Biochemist: The target is the plasmid stabilization system protein ParE: MRKLRILPEVTEDTAEAAEWYDRCGGKALGDRFLDVFYSYLPKILLDADIHRPVYRQFKRILIKPFPYAVYFRIHQEWVVVTLVWHTARNPEKLKELLDGRQRS

The starting nanobody, numbered sequentially along its chain, is: EVKLVESGGGLVQPGGSLRLSCAASGRITSRYTMGWYRQTPGKQRDLVAGIIGKIFPQYGDSVKGRFTISRDNTKNTVYLQMNSLKPEDTAVYYCAAGKHLDFAVGYFSYWGQGTQVTVSS

The two are predicted to dock like this:
Amino acid sequence: MRKLRILPEVTEDTAEAAEWYDRCGGKALGDRFLDVFYSYLPKILLDADIHRPVYRQFKRILIKPFPYAVYFRIHQEWVVVTLVWHTARNPEKLKELLDGRQRS
Amino acid sequence: EVKLVESGGGLVQPGGSLRLSCAASGRITSRYTMGWYRQTPGKQRDLVAGIIGKIFPQYGDSVKGRFTISRDNTKNTVYLQMNSLKPEDTAVYYCAAGKHLDFAVGYFSYWGQGTQVTVSS
């Protein structure tokens, strides 16, 4: 079966989001964001094949109720979580980051 | 200061069970990835079990189905329940913590001192 890999850059993506929510609604809100993100990791691993690519080989899942998306790709036996992205941010920057992290 | 303290190791017969505990200082929060590694003399540390948050565990192939990792954030403690122990499980077991969402040894910044587990007749 496939294995899950999470790029180190995703650690920074989720830390930035959690810190933003800490400032907005306290540590409990930042913790809630992270718990929701973690809850999607098993789903991504188990259901990776059913998602259609949205940019090159990258697939996307929205993490409700937060306005964030998790981008991932399949490479042989690996599902690689590549980017966590606020859905309102610039789509050209999104493409730049995905292209840059694909070589990592 | 960050501190990890393992306990629960010892001598046990094949087929027996042990439960390891890792008490973390309050600076290691629920935002840390935590895991258990083991090492025999002359070998590298091998992943036994790791957990992201409270809900995404991962296990080394040789322990799947026998060992269970769990985490109690109210006690700031990670547990490793080891069942059906084999002589091959004999090692020093280390608790580890890091902020990365990966179980590669190099991503863990904090390590405990280790607790010996010996499985022998």
């Amino acid at each position: 079966m496939r294995k899950l890999r999470i790029l180190p850059e995703v650690t920074e993506d989720t830390a930035e989001a959690a810190e933003w929510y800490d400032r907005c609604g306290g540590k409990a809100l930042g913790d809630r964001f992270l718990d929701v993100f973690y809850s999607y990791l098993p789903k991504i691993l188990l259901d990776a094949d059913i998602h259609r690519p949205v940019y090159r080989q990258f697939k996307r899942i929205l993490i409700k109720p937060f306005p964030y998306a998790v981008y991932f790709r399949i490479h042989q036996e690996w599902v690689v979580v590549t980017l966590v992205w606020h859905t309102a941010r610039n789509p050209e920057k999104l493409k730049e980051l995905l292209d840059g992290r694909q070589r990592s | 200061e960050v501190k990890l303290v393992e306990s629960g190791g010892g001598l046990v017969q094949p087929g027996g069970s042990l439960r390891l505990s890792c008490a973390a200082s309050g600076r290691i929060t629920s935002r840390y990835t935590m895991g258990w590694y083991r090492q025999t003399p002359g070998k590298q540390r091998d992943l036994v079990a790791g957990i992201i948050g409270k809900i995404f565990p991962q296990y080394g192939d040789s322990v799947k189905g026998r060992f269970t990792i769990s985490r109690d954030n109210t006690k700031n403690t990670v547990y490793l329940q080891m069942n059906s122990l084999k002589p091959e499980d004999t090692a020093v077991y280390y608790c580890a913590a890091g902020k990365h969402l990966d179980f590669a040894v190099g991503y863990f910044s904090y390590w405990g001192q280790g607790t010996q587990v010996t499985v022998s007749s």

Structural biologist: All the structures and binding effects we discuss are computed, not measured.

Biochemist: The first step changes binder arginine 31 to glycine, isoleucine 55 to threonine and leucine 101 to isoleucine. Arg31 in CDR1 forms salt bridges with target Asp22 and Asp31, Ile55 in CDR2 contacts target Tyr38 and Ser39, and Leu101 in CDR3 meets target Ile6, Thr11 and Phe37. Does this weaken the interaction?

Structural biologist: Yes, the predicted interaction is far weaker, with no reliable pose. Losing the salt bridges is a plausible cause, though the other mutations may contribute.

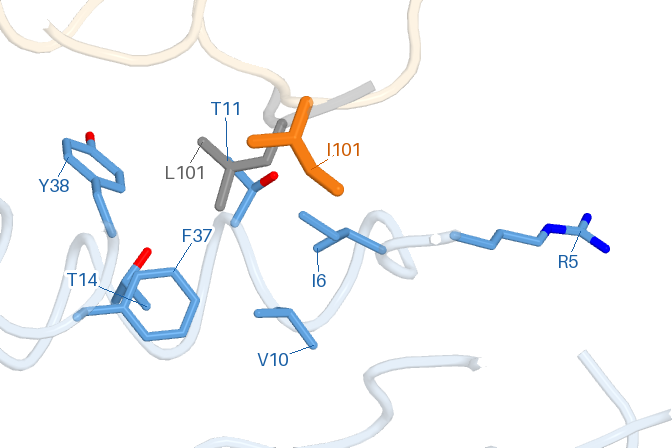
Leucine 101 to isoleucine, overlaid on the earlier pose, with the old side chain gray, the new orange, and target residues including Ile6 and Phe37 blue. Each close-up shows one of several predicted models, with close polar atoms joined by dashes; the text follows the consensus of the predictions, so the two can differ.

Biochemist: What's the likely effect of arginine 31 to glutamate, isoleucine 52 to methionine and histidine 100 to serine? Ile52 rests against target Tyr38 and Leu41, while His100 grazes target Thr11.

Structural biologist: Likely a large loss in binding. No convincing complex emerges, perhaps because the target's aspartates repel glutamate.

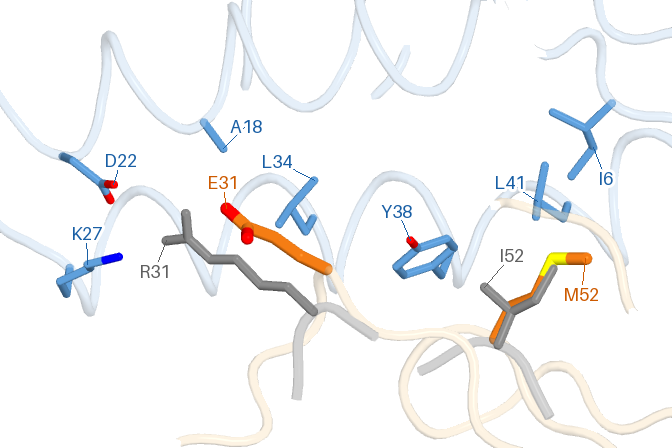
Arginine 31 to glutamate and isoleucine 52 to methionine, with target Asp22 and Tyr38.

Biochemist: Do isoleucine 28 to aspartate, threonine 29 to phenylalanine and isoleucine 55 to valine make it stick better? Only Ile55 has steady contacts, with target Tyr38 and Ser39.

Structural biologist: Yes, predicted binding improves, and this becomes the baseline we build on. Asp28 forms a salt bridge with target Lys27, which probably helps. Phe29 makes no steady contact, Val55 keeps target Tyr38, and binder Phe56 gains target Leu45.

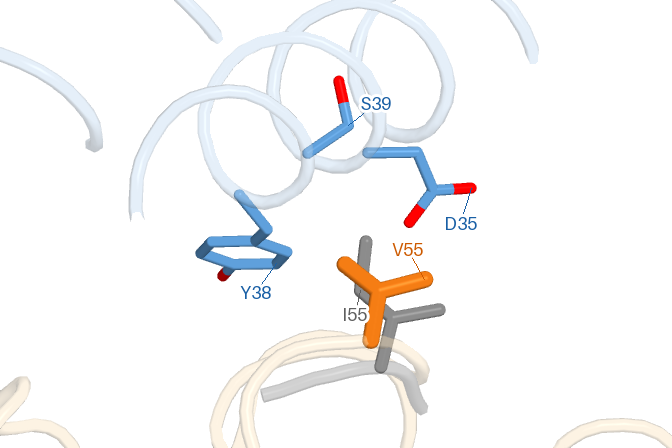
Isoleucine 55 to valine, with target Tyr38 and Ser39.

Biochemist: Next come serine 30 to histidine, lysine 99 to tyrosine, histidine 100 to serine and leucine 101 to glutamine. Leu101 sits against target Ile6 and Phe37; the others only brush the surface. Is binding diminished?

Structural biologist: Yes, greatly diminished in the prediction, which gives no dependable pose. Polar glutamine may suit that hydrophobic patch poorly.

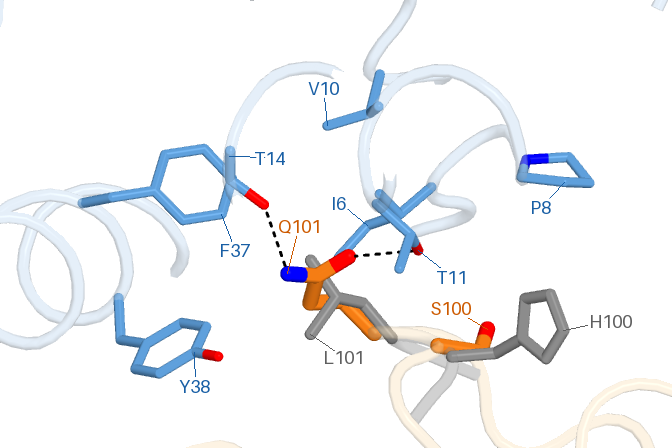
Leucine 101 to glutamine and histidine 100 to serine, with target Ile6, Pro8 and Phe37.

Biochemist: Tell me whether methionine 34 to leucine, phenylalanine 56 to tyrosine and histidine 100 to arginine affect binding. Met34 has no steady partner, Phe56 covers target Leu4, Leu41, Pro42 and Leu45, and His100 skims target Pro8 and Thr11.

Structural biologist: They don't appear to in the prediction, so the baseline stays. Arg100 settles against target Pro8, while Tyr56 keeps only target Leu4, so gain and loss may cancel.

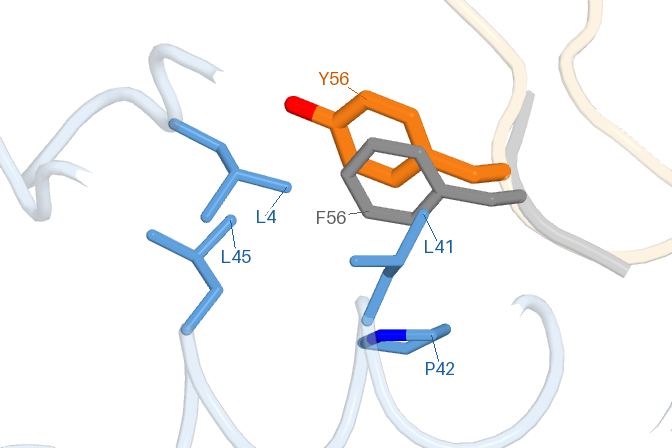
Phenylalanine 56 to tyrosine, with target Leu4, Leu41, Pro42 and Leu45.

Biochemist: Do arginine 31 to phenylalanine, valine 55 to tyrosine and histidine 100 to serine weaken or strengthen the grip? Arg31 holds the target's aspartates, Val55 touches target Tyr38, and His100 is peripheral.

Structural biologist: They weaken the predicted grip severely. The binder cannot be placed reliably, possibly because an uncharged ring cannot replace arginine's salt bridges.

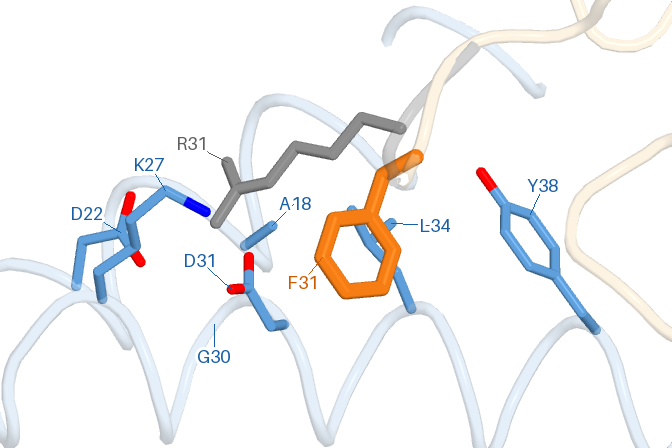
Arginine 31 to phenylalanine, with target Asp22, Asp31 and Leu34.

Biochemist: Take phenylalanine 56 to tyrosine, proline 57 to lysine and alanine 104 to glutamate. Only Phe56 has steady contacts, on the target's leucine-rich patch. Does the interaction weaken?

Structural biologist: No, it is predicted to tighten, and all three mutations carry forward. Tyr56 contacts target Leu4, Leu41 and Pro42, Arg31 adds packing against target Lys27, and Val55 loses target Tyr38. These contacts don't clearly explain the gain.

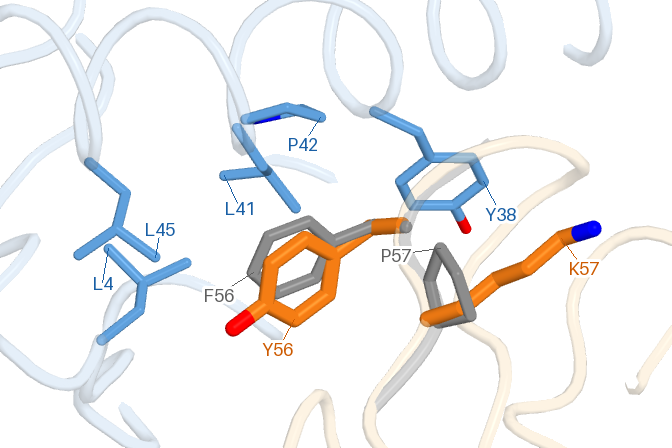
Phenylalanine 56 to tyrosine and proline 57 to lysine, with target Leu4, Leu41 and Pro42.

Biochemist: What should we expect from serine 30 to threonine, arginine 31 to glycine, valine 55 to isoleucine and tyrosine 56 to phenylalanine? Ser30 now hydrogen-bonds to target Asp31, beside Arg31's salt bridges, and Val55 and Tyr56 share target Pro42.

Structural biologist: A large predicted loss, with no trustworthy pose. Removing arginine is my main suspect, since the other mutations are conservative.

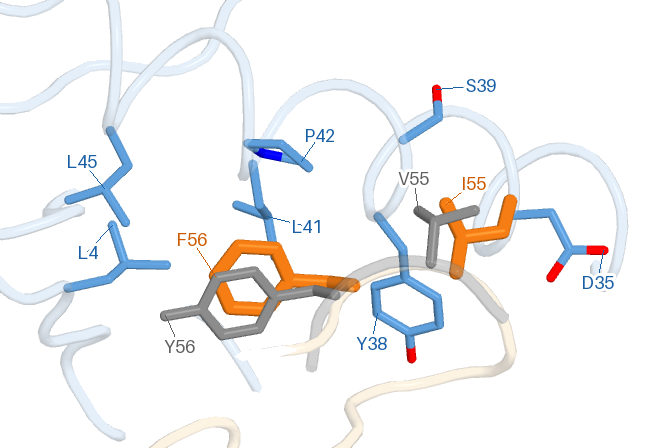
Tyrosine 56 to phenylalanine and valine 55 to isoleucine, with target Leu4, Tyr38 and Pro42.

Biochemist: Does it stick better with arginine 31 to histidine, valine 55 to tyrosine and histidine 100 to asparagine? On the target, these residues hold the aspartates, contact Pro42 and graze Thr11, respectively.

Structural biologist: No, modelled binding is worse. His31 hydrogen-bonds to target Asp31 and Tyr55 to target Asp35, and both lie against target Tyr38. The new contacts apparently cannot repay the lost salt bridges.

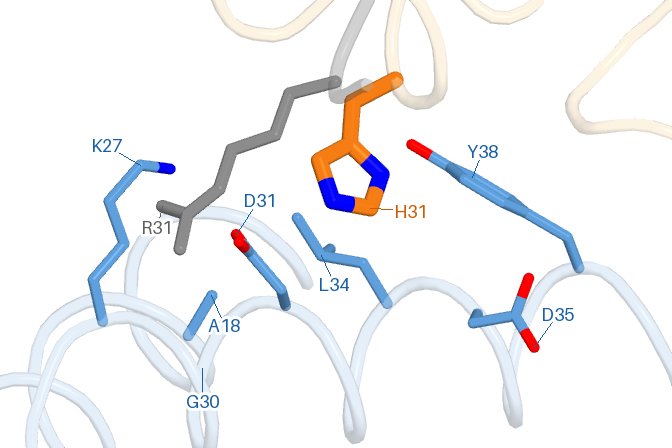
Arginine 31 to histidine, with target Asp31, Leu34 and Tyr38.

Biochemist: Consider serine 30 to methionine, isoleucine 52 to tryptophan, tyrosine 56 to valine and leucine 101 to phenylalanine. Their target partners are, in order, Asp31, Tyr38, the leucine-rich patch, and Ile6 with Phe37. Is binding diminished?

Structural biologist: Yes, predicted binding falls sharply. Met30 loses the hydrogen bond, Trp52 shifts to target Ile6 and Leu41, Val56 loses target Pro42, and Phe101 loses target Phe37. Bulkier residues may distort the fit, despite a new salt bridge from binder Lys54 to target Asp35.

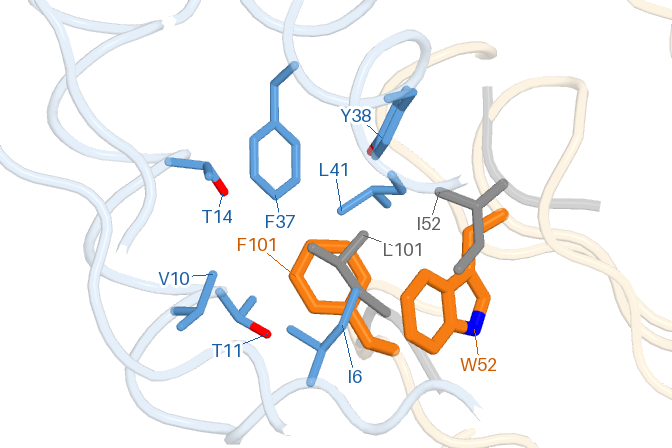
Leucine 101 to phenylalanine and isoleucine 52 to tryptophan, with target Ile6, Phe37 and Tyr38.

Biochemist: Tell me whether arginine 31 to serine, isoleucine 52 to methionine, valine 55 to methionine and lysine 99 to serine matter. On the target, they meet the aspartates, Tyr38, Pro42 and, faintly, Thr11.

Structural biologist: They seem to: computed binding weakens drastically, leaving no clear pose. Short, neutral serine probably cannot span the acidic site.

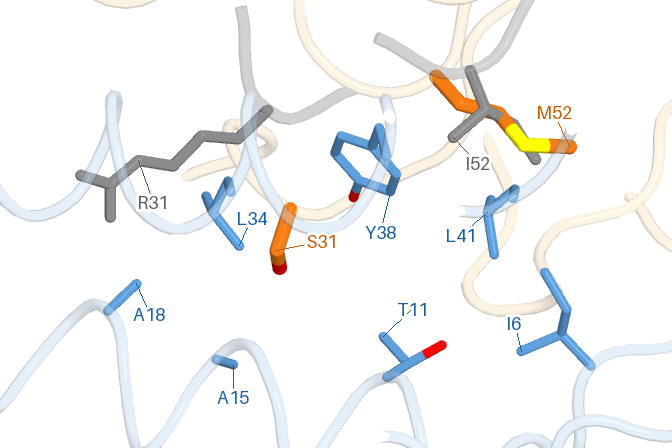
Arginine 31 to serine and isoleucine 52 to methionine, with target Leu34 and Tyr38.

Biochemist: Do serine 30 to valine, histidine 100 to lysine and aspartate 102 to tyrosine loosen or strengthen the grip? Ser30 bonds to target Asp31, His100 brushes target Thr11, and Asp102 has no steady partner.

Structural biologist: They loosen it in the prediction. Tyr102 hydrogen-bonds to the backbone of target Ile6, but Val30 lacks serine's hydroxyl and Leu101 loses target Phe37, which may outweigh that gain.

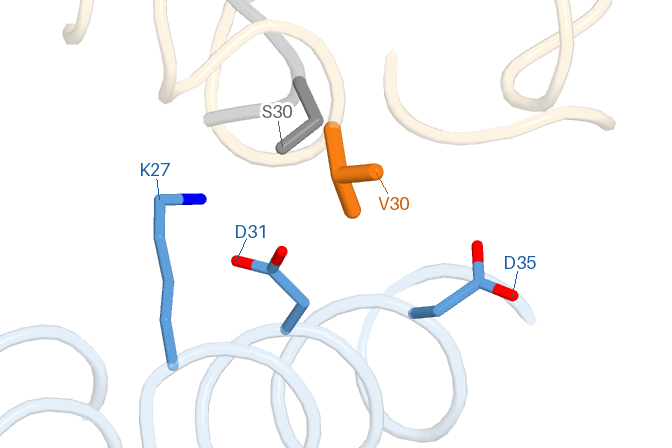
Serine 30 to valine, with target Lys27, Asp31 and Asp35.

Biochemist: Do serine 30 to threonine, tyrosine 56 to threonine and histidine 100 to isoleucine weaken the interaction? Ser30 and His100 sit as before, and Tyr56 covers target Leu4, Leu41 and Pro42.

Structural biologist: Yes, the modelled interaction is much weaker. Thr30 keeps the hydrogen bond and Ile100 contacts target Thr11, but Thr56 hardly reaches its patch, making the missing ring the likeliest cause.

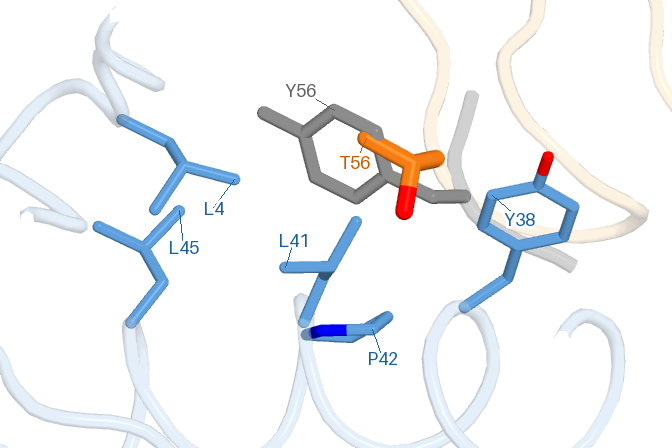
Tyrosine 56 to threonine, with target Leu4, Leu41 and Pro42.

Biochemist: What's the likely effect of arginine 31 to lysine, glycine 53 to phenylalanine and lysine 99 to tyrosine? Besides its salt bridges, Arg31 bonds to the backbone of target Lys27. The others graze target Tyr38 and Thr11.

Structural biologist: Likely a heavy loss, and no credible pose appears. Lysine keeps the charge but may miss arginine's spread of hydrogen bonds, or Phe53 may crowd the interface.

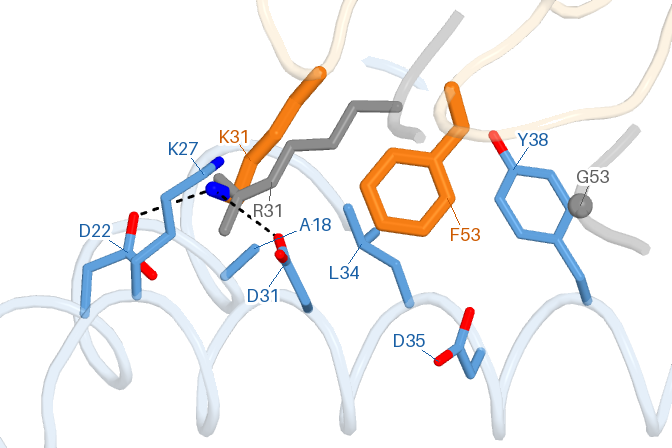
Arginine 31 to lysine and glycine 53 to phenylalanine, with target Asp22, Asp31 and Tyr38.

Biochemist: Do arginine 31 to tyrosine, tyrosine 56 to tryptophan and leucine 101 to isoleucine improve binding? These occupy the target's acidic site and both hydrophobic patches.

Structural biologist: No, expected binding is far worse. Without a reliable pose, I can't separate lost charge pairing from poorly fitting shapes.

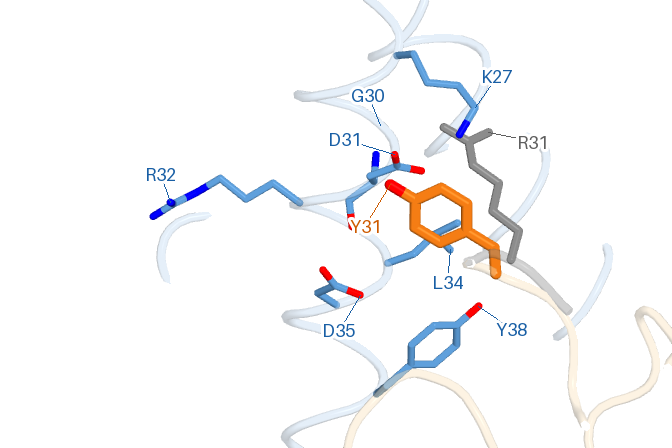
Arginine 31 to tyrosine, overlaid on the earlier pose, with target Lys27, Asp31 and Leu34.

Biochemist: Now take glutamine 58 to glutamate, glycine 98 to threonine, histidine 100 to arginine and tyrosine 107 to aspartate. The first two lack steady contacts; the others skim target Thr11 and Pro8, respectively. Is binding diminished?

Structural biologist: No, it is predicted to be enhanced, and this becomes the baseline. Arg100 lies against target Pro8, Glu58 grazes target Leu4, and the other two make no steady contact. Arg100 may help, but it also appears in the neutral fifth step, so the credit is uncertain.

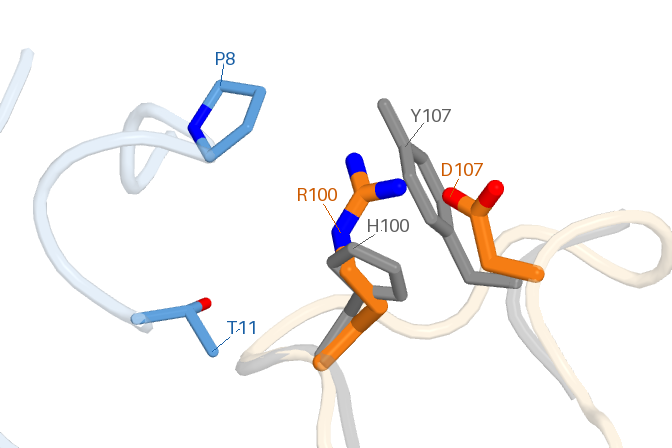
Histidine 100 to arginine and tyrosine 107 to aspartate, with target Pro8 and Thr11.

Biochemist: Tell me whether aspartate 28 to tyrosine, arginine 31 to tyrosine, tyrosine 56 to methionine and arginine 100 to tryptophan affect binding. Their target partners are Lys27, the aspartates, the leucine-rich patch and Pro8.

Structural biologist: They seem to: predicted binding drops steeply. No settled pose remains, plausibly because CDR1 loses its salt bridges.

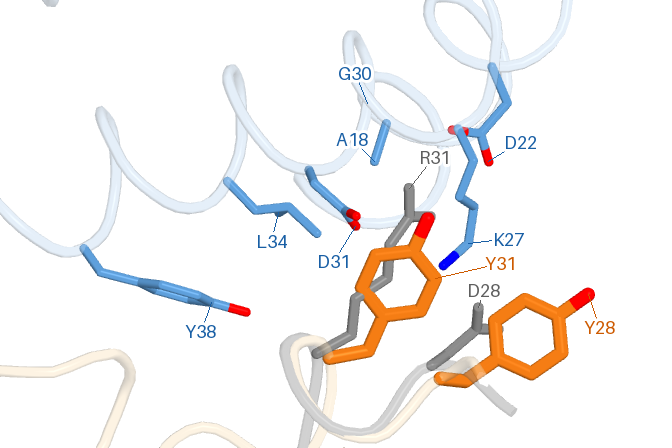
Arginine 31 to tyrosine and aspartate 28 to tyrosine, overlaid on the earlier pose, with target Asp22, Lys27 and Asp31.

Biochemist: Do valine 105 to alanine, glycine 106 to glutamate and serine 109 to proline weaken or strengthen the grip? None of these CDR3 residues steadily touches the target.

Structural biologist: Neither, the computed grip is essentially unchanged, and the baseline stays. The replacements also lack steady contacts, which probably explains it.

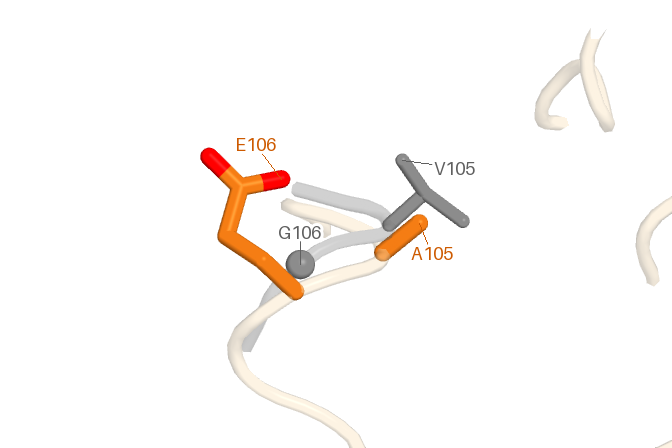
Valine 105 to alanine and glycine 106 to glutamate, with no target residue close enough to draw.

Biochemist: Which design comes out best?

Structural biologist: The one combining steps three, seven and sixteen, predicted to bind far better than the start: EVKLVESGGGLVQPGGSLRLSCAASGRDFSRYTMGWYRQTPGKQRDLVAGIIGKVYKEYGDSVKGRFTISRDNTKNTVYLQMNSLKPEDTAVYYCAATKRLDFEVGDFSYWGQGTQVTVSS

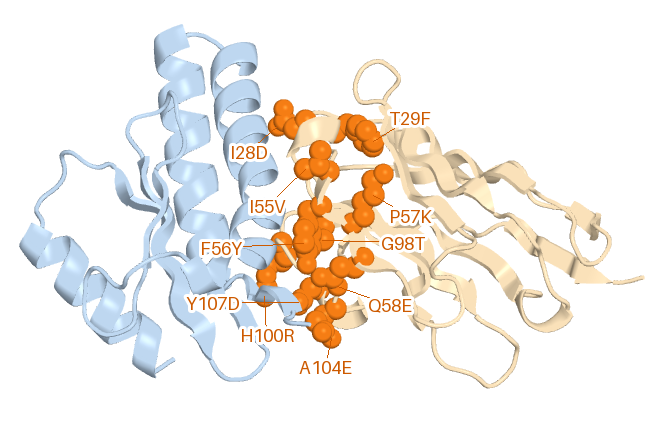
The final complex, with the target pale blue, the binder pale orange and side chains that differ from the start as orange spheres.

Biochemist: What does this target want from a binder?

Structural biologist: The predictions favor paired charges in CDR1: Arg31 against target Asp22 and Asp31, and Asp28 against target Lys27. In CDR2 they favor tyrosine or phenylalanine at 56 over target Leu4, Leu41, Pro42 and Leu45, with aliphatic Ile52 and Val55 on target Tyr38 and Pro42. In CDR3 they favor Leu101 on target Ile6, Thr11 and Phe37, and accommodate Arg100 on target Pro8.

The mutations come in groups, so individual roles remain inferences. Still, every variant replacing binder Arg31, Ile52 or Leu101 fares worse. The predictions also argue against shrinking position 56, or adding bulk at the expense of salt bridges.